# Engineering an antibody Fv against a DUF2789 protein

The target is a DUF2789 domain-containing protein from Oceanospirillales. Its site combines an N-terminal loop, an adjoining acidic helix and a patch from later in the chain.

Target sequence: MMITDLIDQDDFYEYLKAAGVPLEQGLSPEQCSQAALQWMSGQDELVRAQFAESVALLQLQIPVMLPEVQEALAVLAAGVRISR

Starting Fv: VH: QVQLVQSGAEVKKPGASVKVSCKASGYTSTRLKMHWVRQAPGQGLEWIGYINKSNDDTYYNQKFKNRVTMTRDTSTSTAYMELSRLRSEDTAVYYCARKDPLLIFAGFGTSIWGQGTTLTVSS VL: DIQMTQSPSSLSASVGDRVTITCKASQSISYNGKNFLNWYQQKPGKAPKLLIYAASRLQSGVPSRFSGSGSGTDFTLTISPVQAEDFATYYCQQSVDFPLTFGAGTKLELK

Here is the predicted structure of the unmutated complex.
Amino acid sequence: MMITDLIDQDDFYEYLKAAGVPLEQGLSPEQCSQAALQWMSGQDELVRAQFAESVALLQLQIPVMLPEVQEALAVLAAGVRISR
Amino acid sequence: QVQLVQSGAEVKKPGASVKVSCKASGYTSTRLKMHWVRQAPGQGLEWIGYINKSNDDTYYNQKFKNRVTMTRDTSTSTAYMELSRLRSEDTAVYYCARKDPLLIFAGFGTSIWGQGTTLTVSS
Amino acid sequence: DIQMTQSPSSLSASVGDRVTITCKASQSISYNGKNFLNWYQQKPGKAPKLLIYAASRLQSGVPSRFSGSGSGTDFTLTISPVQAEDFATYYCQQSVDFPLTFGAGTKLELK
């Protein structure tokens, strides 16, 4: 059986970009997470809170993510919690 | 706000080929992950295939036995489906469809659909 | 290939009724605790509209009178109460494995 709907690096990139993160093309999942954390640190409290909710929603999908996306999301989620 | 606009209706003879286009607008992503689905008159929905991140990353329903080719052109934000060696039973409405990039959920379907392209194959 | 058997093929209902449509997969369409089952509504001359994904989650903008349930192989779409705009054809679809497959459809008609 081939599982059709795993979250890959392109889905992760598009999700963060749609959530408002200014991302260059061609970034790895780790690079996307680092860029998102850098961007978030420059935002006001409302934007940071909205982004934290977007990250929390994405964490619900961990069981169907590729490993490198899971790792990048873990870094992102940890950084989001520390910024509070 | 994401929209998929398909090319116009086609009339073809058996043995010919058709190439249907699907232009994406209303978002900034250059990634064109796309499903193609058809519906014969009075019949249900039938999945044709899926193109993921490149023209080499495609999955086709074996029913079409190498008669289908899916491609994309990121410079024009357009996906294509070509069906060759047409038969009368290929008469159908052909849809492109994709998932919403903001709703990355396992087990999801396609929430964004083109308007459909009618193909008539008759002698 | 995973076959999707949908029943009934058609049914009649009045505005205000409760309607139940069933969908059965030939093998489990669950993976890591998620059910890869979607429901679509289609009206004549229109593209399908996604109603429910992951068996039970409501797509944005879909009224709460639509609900989905089930797991593994057996799934149900419920409409309660039926409204005038709900007369349409409904399709289930599995999205766990290629080729993606649809049920044959259920036509809901006004009676």
């Amino acid at each position: 059986m081939m599982i059709t709907d795993l979250i890959d690096q392109d889905d992760f990139y598009e999700y963060l970009k749609a959530a408002g993160v200014p991302l260059e093309q061609g970034l790895s999942p780790e690079q996307c997470s680092q860029a998102a954390l850098q961007w978030m640190s420059g935002q006001d409290e409302l934007v940071r809170a909205q982004f934290a909710e977007s990250v929390a929603l994405l964490q619900l999908q961990i069981p169907v993510m590729l490993p490198e996306v899971q790792e990048a999301l873990a870094v992102l989620a940890a950084g989001v919690r520390i910024s509070r | 706000q994401v929209q998929l606009v398909q090319s116009g209706a086609e009339v073809k003879k058996p043995g010919a080929s058709v190439k249907v286009s699907c232009k994406a607008s209303g978002y900034t992503s250059t990634r064109l992950k796309m499903h193609w689905v058809r519906q014969a008159p009075g019949q249900g929905l039938e999945w044709i295939g899926y193109i993921n991140k490149s023209n080499d990353d495609t999955y086709y329903n074996q029913k079409f036995k190498n008669r289908v080719t899916m491609t994309r052109d990121t410079s024009t934000s357009t996906a294509y489906m070509e069906l060759s060696r047409l038969r009368s039973e290929d008469t159908a409405v052909y849809y492109c469809a994709r998932k919403d990039p903001l709703l990355i959920f396992a087990g999801f379907g396609t929430s964004i659909w083109g308007q459909g392209t009618t193909l008539t194959v008759s002698s | 290939d995973i076959q999707m058997t949908q029943s009934p093929s058609s049914l009649s209902a009045s505005v205000g009724d409760r309607v139940t449509i069933t969908c059965k997969a030939s093998q489990s369409i669950s993976y890591n605790g998620k059910n890869f089952l979607n429901w679509y509504q289609q009206k004549p001359g229109k593209a399908p509209k996604l109603l429910i994904y992951a068996a039970s989650r409501l797509q944005s903008g879909v009224p709460s009178r639509f609900s989905g349930s089930g797991s593994g192989t057996d799934f149900t779409l419920t409409i309660s109460p039926v409204q005038a705009e709900d007369f349409a054809t409904y399709y289930c679809q599995q999205s766990v494995d290629f080729p993606l497959t649809f049920g044959a459809g259920t036509k809901l008609e006004l009676k």

All structures and binding outcomes here are computed predictions, and none is measured. Numbering is sequential along each chain, and antibody residues are labelled heavy or light.

At the start, basic heavy-chain residues face target D8, D10, D11 and E14. The light chain lies along target M1 to D5, and both chains reach the patch around target Q61 and V64.

## 1. Heavy S29G/K99R

The predicted binding call for heavy S29G/K99R is no change. Glycine gives up the serine's hydrogen bond to target E14, while arginine keeps the lysine's positive charge and salt bridge to target D11. The serine's bond appears dispensable in this pairing. The starting Fv remains the current lead.

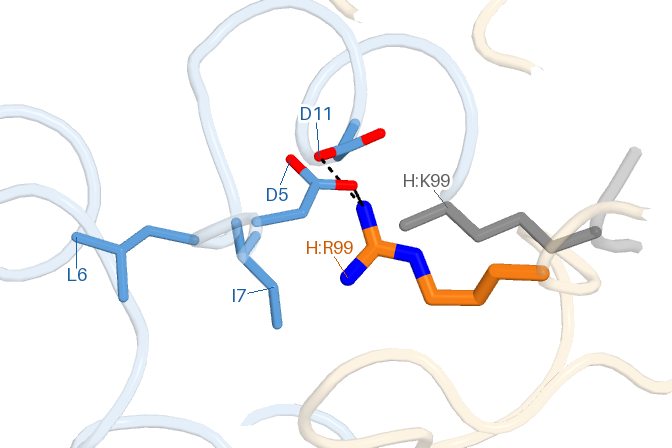
Heavy K99R is shown with the old side chain in gray, the new in orange, and target D5, L6, I7 and D11 in blue. In every panel, a dashed line is a polar contact in that particular model; the text goes by what most predictions agree on, which may be fewer bonds.

## 2. Heavy L102F/light V96F

Heavy L102F/light V96F pushes predicted binding essentially nowhere. Heavy F102 rests against target A18, as leucine does. Light F96 trades target M1 for I3 and keeps the backbone hydrogen bond with target T4, which needs no particular side chain. Nearby, light F98 loses target M2. Neither substitution is kept.

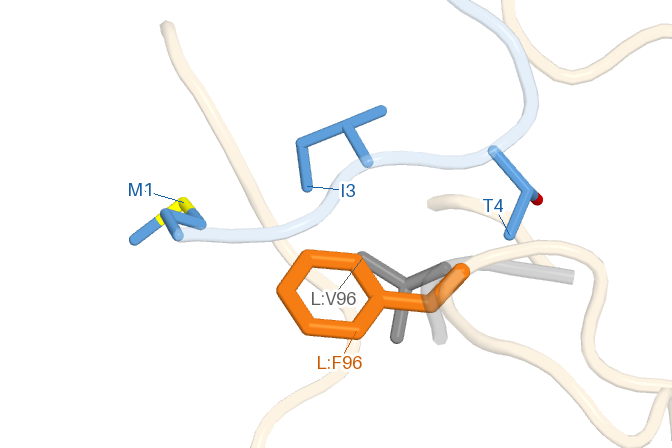
Light V96F is shown with target M1, I3 and T4.

## 3. Heavy Y59F

For heavy Y59F, predicted binding is steady. Without its hydroxyl, the ring goes from grazing target M2 to lying against it, a reasonable match of nonpolar groups. Light S95 also gains a hydrogen bond to target D5. These additions bring no clear advantage, and the current lead stands.

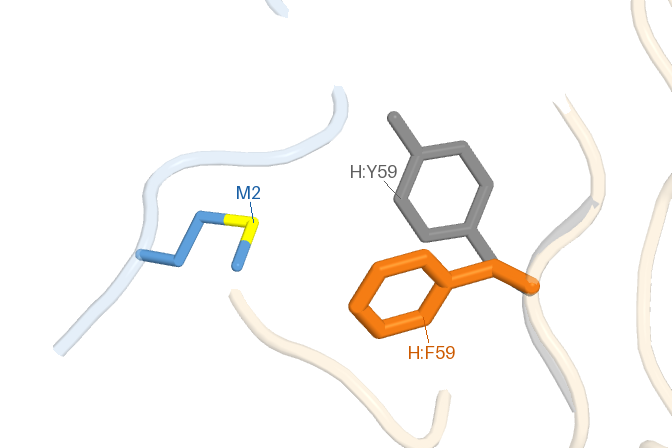
Heavy Y59F appears beside target M2, with the old binder laid onto the new pose.

## 4. Heavy T30V/F105Y

According to the prediction, heavy T30V/F105Y makes the binder no better or worse at holding the target. Valine sits closer against target Q25, and tyrosine preserves the ring contact with target Q61. The pose shifts: heavy F108 meets target I3, but heavy K99 loses its salt bridge to target D11 and heavy I104 leaves target I7 and D11. Gains and losses may cancel, and the pair is dropped.

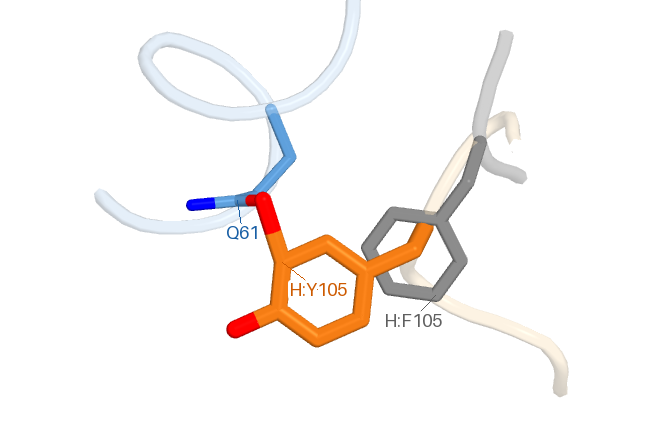
Heavy F105Y is shown with target Q61.

## 5. Heavy R31T/light S28Y

With heavy R31T/light S28Y, affinity is expected to stay put. Threonine loses the arginine's salt bridge to target D10 and only skims D10 and E14, while light Y28 loses a faint contact with target M1. As the pose shifts, contacts with target D11, E14 and V64 lapse elsewhere. New packing of heavy F108 with target L6 and light F36 with target I3 may compensate. Neither substitution is kept.

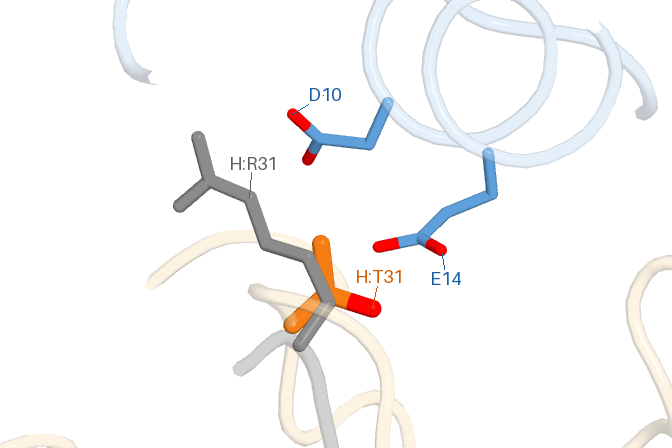
Heavy R31T is shown with target D10 and E14.

## 6. Heavy L102H

In this binder, heavy L102H does not alter predicted binding. Histidine maintains the contact with target A18 and adds a hydrogen bond to its backbone. That bond may only repay the cost of taking a polar ring out of water. Leucine stays.

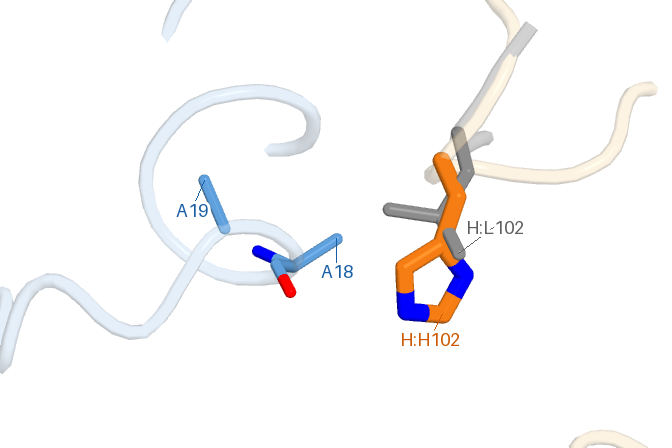
Heavy L102H appears beside target A18 and A19.

## 7. Light V96L/L100Q

The computed binding call for light V96L/L100Q is no change. The longer light L96 reaches target I3 as well as M1, and light Q100 adds an amide hydrogen bond to the existing contact with target T4. Hydrogen bonds to target D5 and E14 also appear elsewhere, but heavy I104 loses target I7. The richer interface earns no clear benefit, and the pair is set aside.

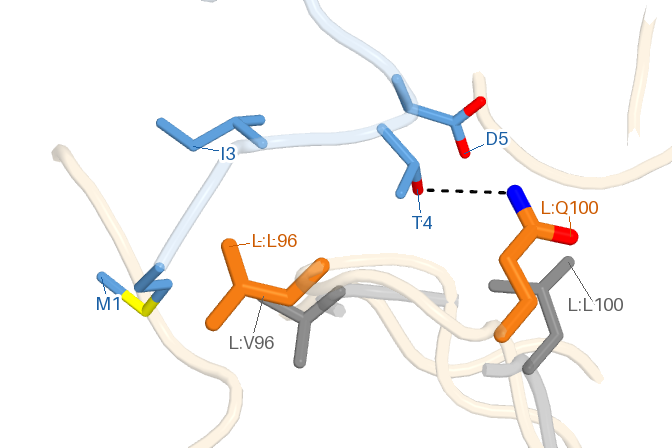
Light V96L/L100Q is shown with target M1, I3, T4 and D5.

## 8. Light Q27P

Light Q27P leaves modelled binding essentially where it is. Glutamine only brushes target M1, and proline makes no lasting contact, so little seems to be at stake here. The current lead is unchanged.

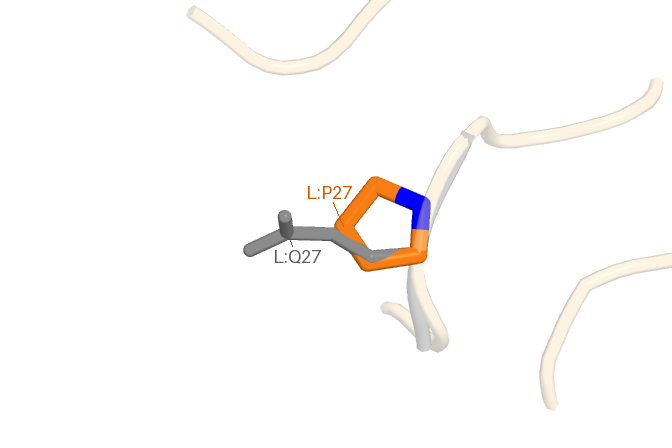
Light Q27P is shown with the old binder laid onto the new pose and no target residue near enough to draw.

## 9. Light F98W

For light F98W, computed binding holds steady. The larger ring keeps target T4 but loses M2. Elsewhere, heavy Y27, heavy F105 and light Y31 gain contacts with target E14, L57 and L6 respectively, while heavy K99 loses its salt bridge to target D11. This looks like an even exchange, and tryptophan is not kept.

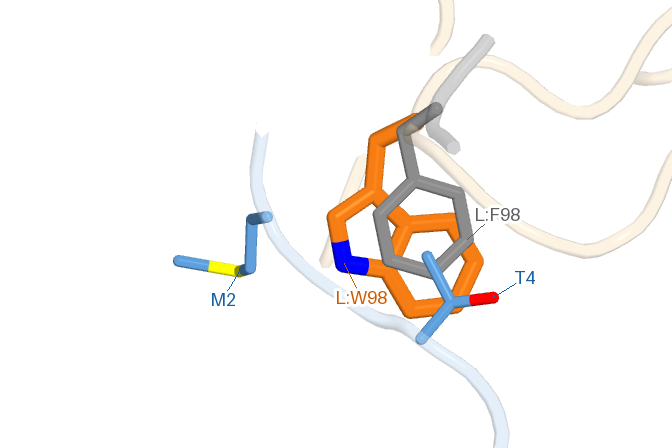
Light F98W appears beside target M2 and T4.

## 10. Heavy L32G

According to the prediction, heavy L32G makes the binder better at holding the target. Leucine has no stable target contact and glycine only grazes target D10, so direct contacts do not explain the gain. Removing the side chain may let the loop, and with it the Fv, settle differently.

Consistent with this, light Y31 gains target L6, and light S95 meets and hydrogen-bonds to target D5, although heavy K33 loses its salt bridge to target D11. This variant becomes the current lead.

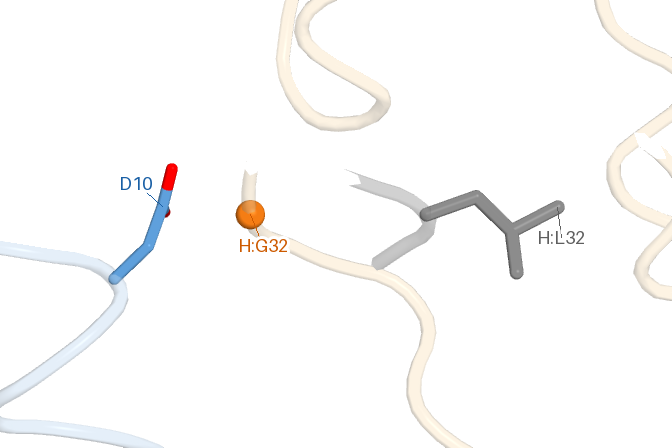
Heavy L32G is shown near target D10, with the old binder laid onto the new pose.

## 11. Heavy K33H/light S95H

With heavy K33H/light S95H, predicted affinity stays put. Heavy H33, shorter than lysine and mostly uncharged, loses the salt bridge to target D8. Light H95 still hydrogen-bonds to target D5 but loses the packing there and the backbone bond to target T4. A new contact between heavy T30 and target Q25 may offset some of this. The pair is not kept.

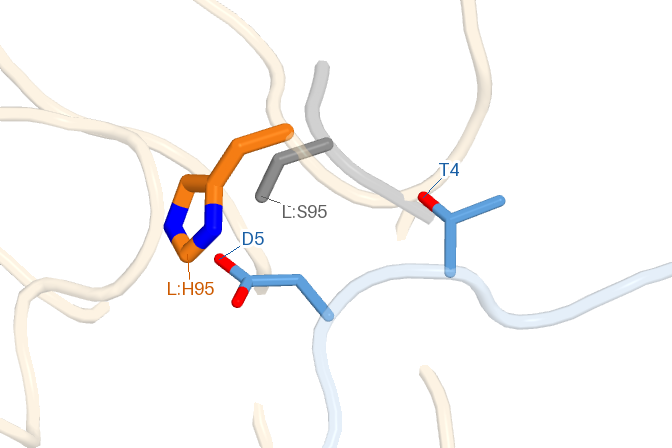
Light S95H is shown with target T4 and D5.

## 12. Heavy S29V/G107R

In this binder, heavy S29V/G107R reduces predicted binding. Valine cannot make the serine's hydrogen bond to target E14. Where glycine just approaches target D5, arginine brushes target D5, I7, D11 and Y15 without forming a salt bridge, and heavy L102 loses target A18.

Since the serine's bond is lost without penalty in step 1, arginine's bulk is a plausible cause, though neither substitution is tested alone. Both are discarded.

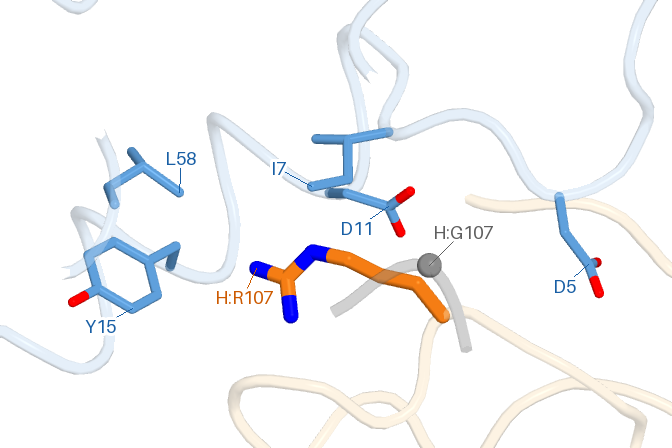
Heavy G107R is shown among target D5, I7, D11, Y15 and L58.

## 13. Heavy R31K/G32A

The predicted binding call for heavy R31K/G32A is a loss. Lysine retains the salt bridge to target D10 and the contact with target Y13, but not arginine's hydrogen bond to the target L27 backbone. Alanine loses glycine's slight touch on target D10 and may restrict the loop, which would fit step 10. Either substitution could be responsible, and new contacts elsewhere with target M2 and T4 do not compensate. Heavy R31 and G32 stay.

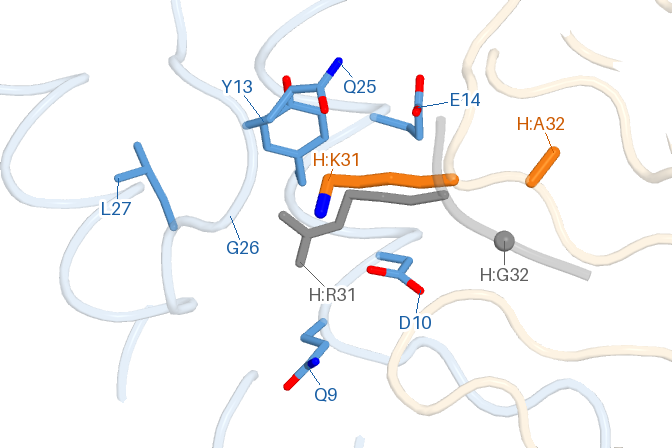
Heavy R31K/G32A is shown with target residues including D10, Y13, E14 and L27.

## 14. Heavy Y27D

Heavy Y27D pushes predicted binding neither up nor down. Tyrosine hydrogen-bonds to target E14, whereas the short, acidic aspartate makes no persistent contact. This bond to the glutamate also appears dispensable. The current lead keeps tyrosine.

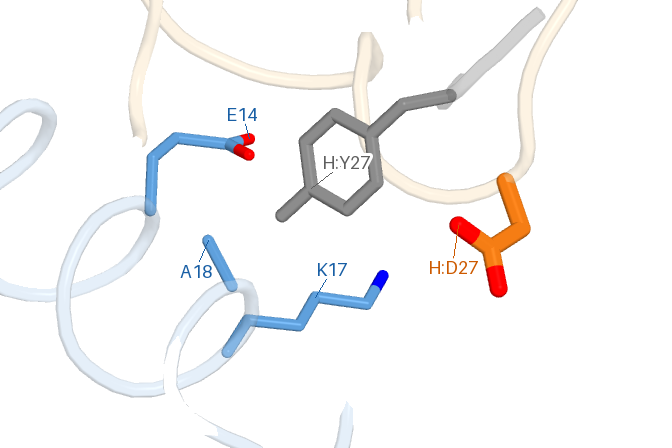
Heavy Y27D appears with target E14, K17 and A18.

## 15. Heavy L102R/light K34R

For heavy L102R/light K34R, predicted binding is higher. Heavy R102 lies against target A18, as leucine does. Light R34 preserves lysine's contact with target V64 and adds a hydrogen bond to target Q61, which suits the longer reach of its guanidinium group.

The backbones of heavy T28 and T30 also gain hydrogen bonds to target K17 and E14, respectively. The new bonds plausibly help, but the credit cannot be divided between the substitutions. Both join heavy G32 in the current lead.

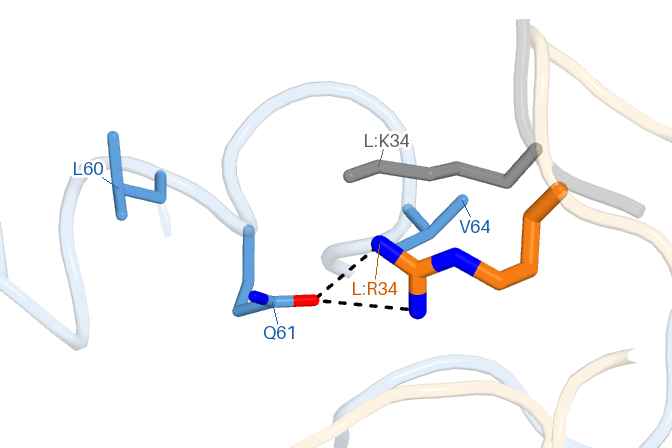
Light K34R is shown with target L60, Q61 and V64.

## 16. Heavy F105G/light V96Y

According to the prediction, heavy F105G/light V96Y leaves the hold on the target no better or worse. Removing the heavy-chain ring leaves only a glancing contact with target Q61. Light Y96 loses target M1, keeps I3 and extends its backbone hydrogen bonding to target T4. Either the lost ring matters little or the effects balance. The pair is dropped.

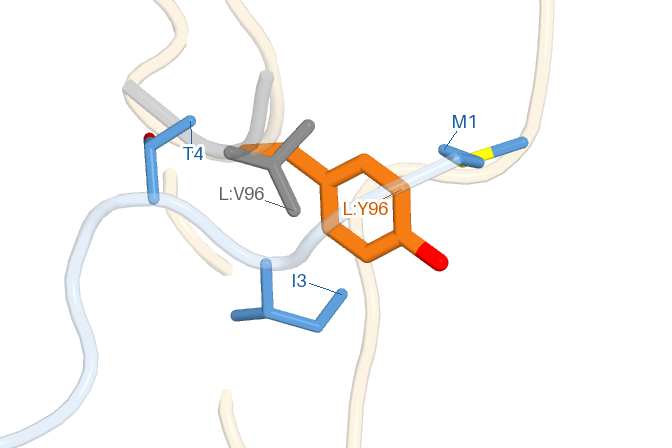
Light V96Y appears beside target M1, I3 and T4.

## 17. Heavy I104V/light F98Y

With heavy I104V/light F98Y, affinity is expected to increase. The smaller valine gives up target L58 but still nestles against target I7, D11 and Y15, and its backbone now hydrogen-bonds to target Q61. Heavy A106 gains a backbone bond to the same glutamine and a contact with target L6. Light Y98 keeps target T4 and loses M2.

Trimming the isoleucine may let the heavy CDR3 backbone sit closer, although the tyrosine could also contribute. Both substitutions enter the current lead.

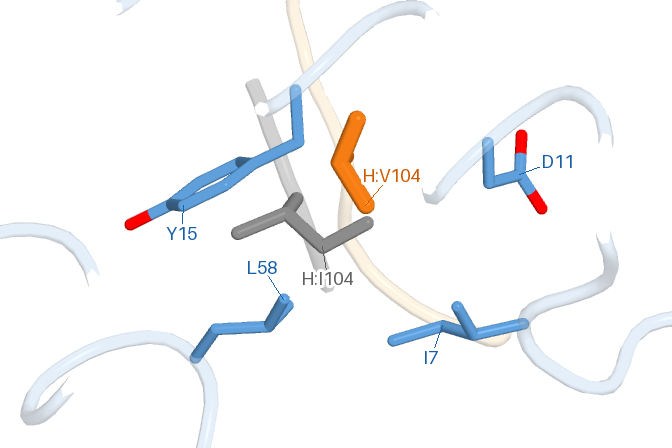
Heavy I104V is shown with target I7, D11, Y15 and L58.

## 18. Heavy F108M

In this binder, heavy F108M does not alter computed binding. The aromatic ring and the flexible methionine each only skim target D5, and neither complements its charge. Phenylalanine stays.

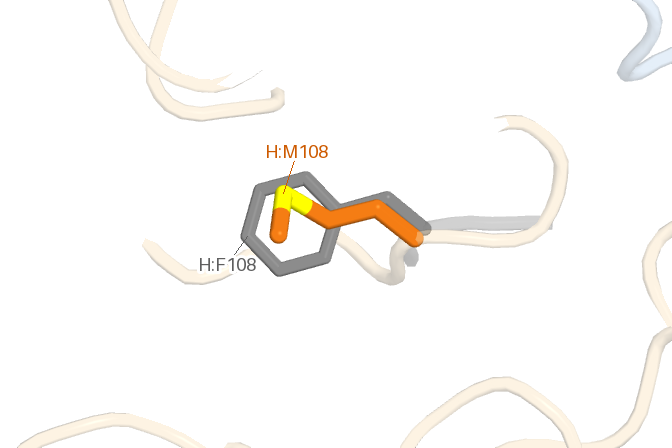
Heavy F108M is shown with no target residue near enough to draw.

## The resulting design and what the target favors

The best design carries heavy L32G/L102R/I104V and light K34R/F98Y. It is predicted to bind far better than the starting Fv, with moderate confidence in the modelled interface.

Final Fv: VH: QVQLVQSGAEVKKPGASVKVSCKASGYTSTRGKMHWVRQAPGQGLEWIGYINKSNDDTYYNQKFKNRVTMTRDTSTSTAYMELSRLRSEDTAVYYCARKDPRLVFAGFGTSIWGQGTTLTVSS VL: DIQMTQSPSSLSASVGDRVTITCKASQSISYNGRNFLNWYQQKPGKAPKLLIYAASRLQSGVPSRFSGSGSGTDFTLTISPVQAEDFATYYCQQSVDYPLTFGAGTKLELK

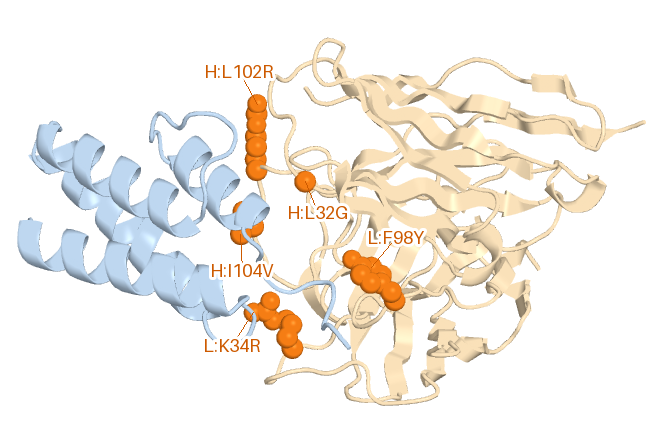
The final complex has the target in pale blue and the binder in pale orange, with side chains that differ from the start as orange spheres.

The predictions favor basic and polar side chains opposite the target's aspartates. Heavy R31 pairs with target D10, supported by heavy N52 and S54, while heavy K33 pairs with target D8 and heavy K99 with target D5 and D11. Not every salt bridge appears essential.

They also favor small residues where the loops approach the target. Glycine at heavy 32 is the only substitution shown to help on its own. Heavy V104 and A106 supply compact nonpolar surfaces around target I7 and backbone bonds to target Q61, and heavy G107 bonds through its backbone to target D5.

In the favored light chain, R34 offers a long hydrogen-bond donor to target Q61, aromatic Y31 covers target I3 and L6, and S95 and V96 hold target T4 through their backbones. Larger side chains at light 96 and extra contacts with target M2 or A18 bring no clear predicted gain. The combinations to avoid are heavy S29V/G107R and R31K/G32A, each of which replaces a loop glycine while removing a hydrogen bond.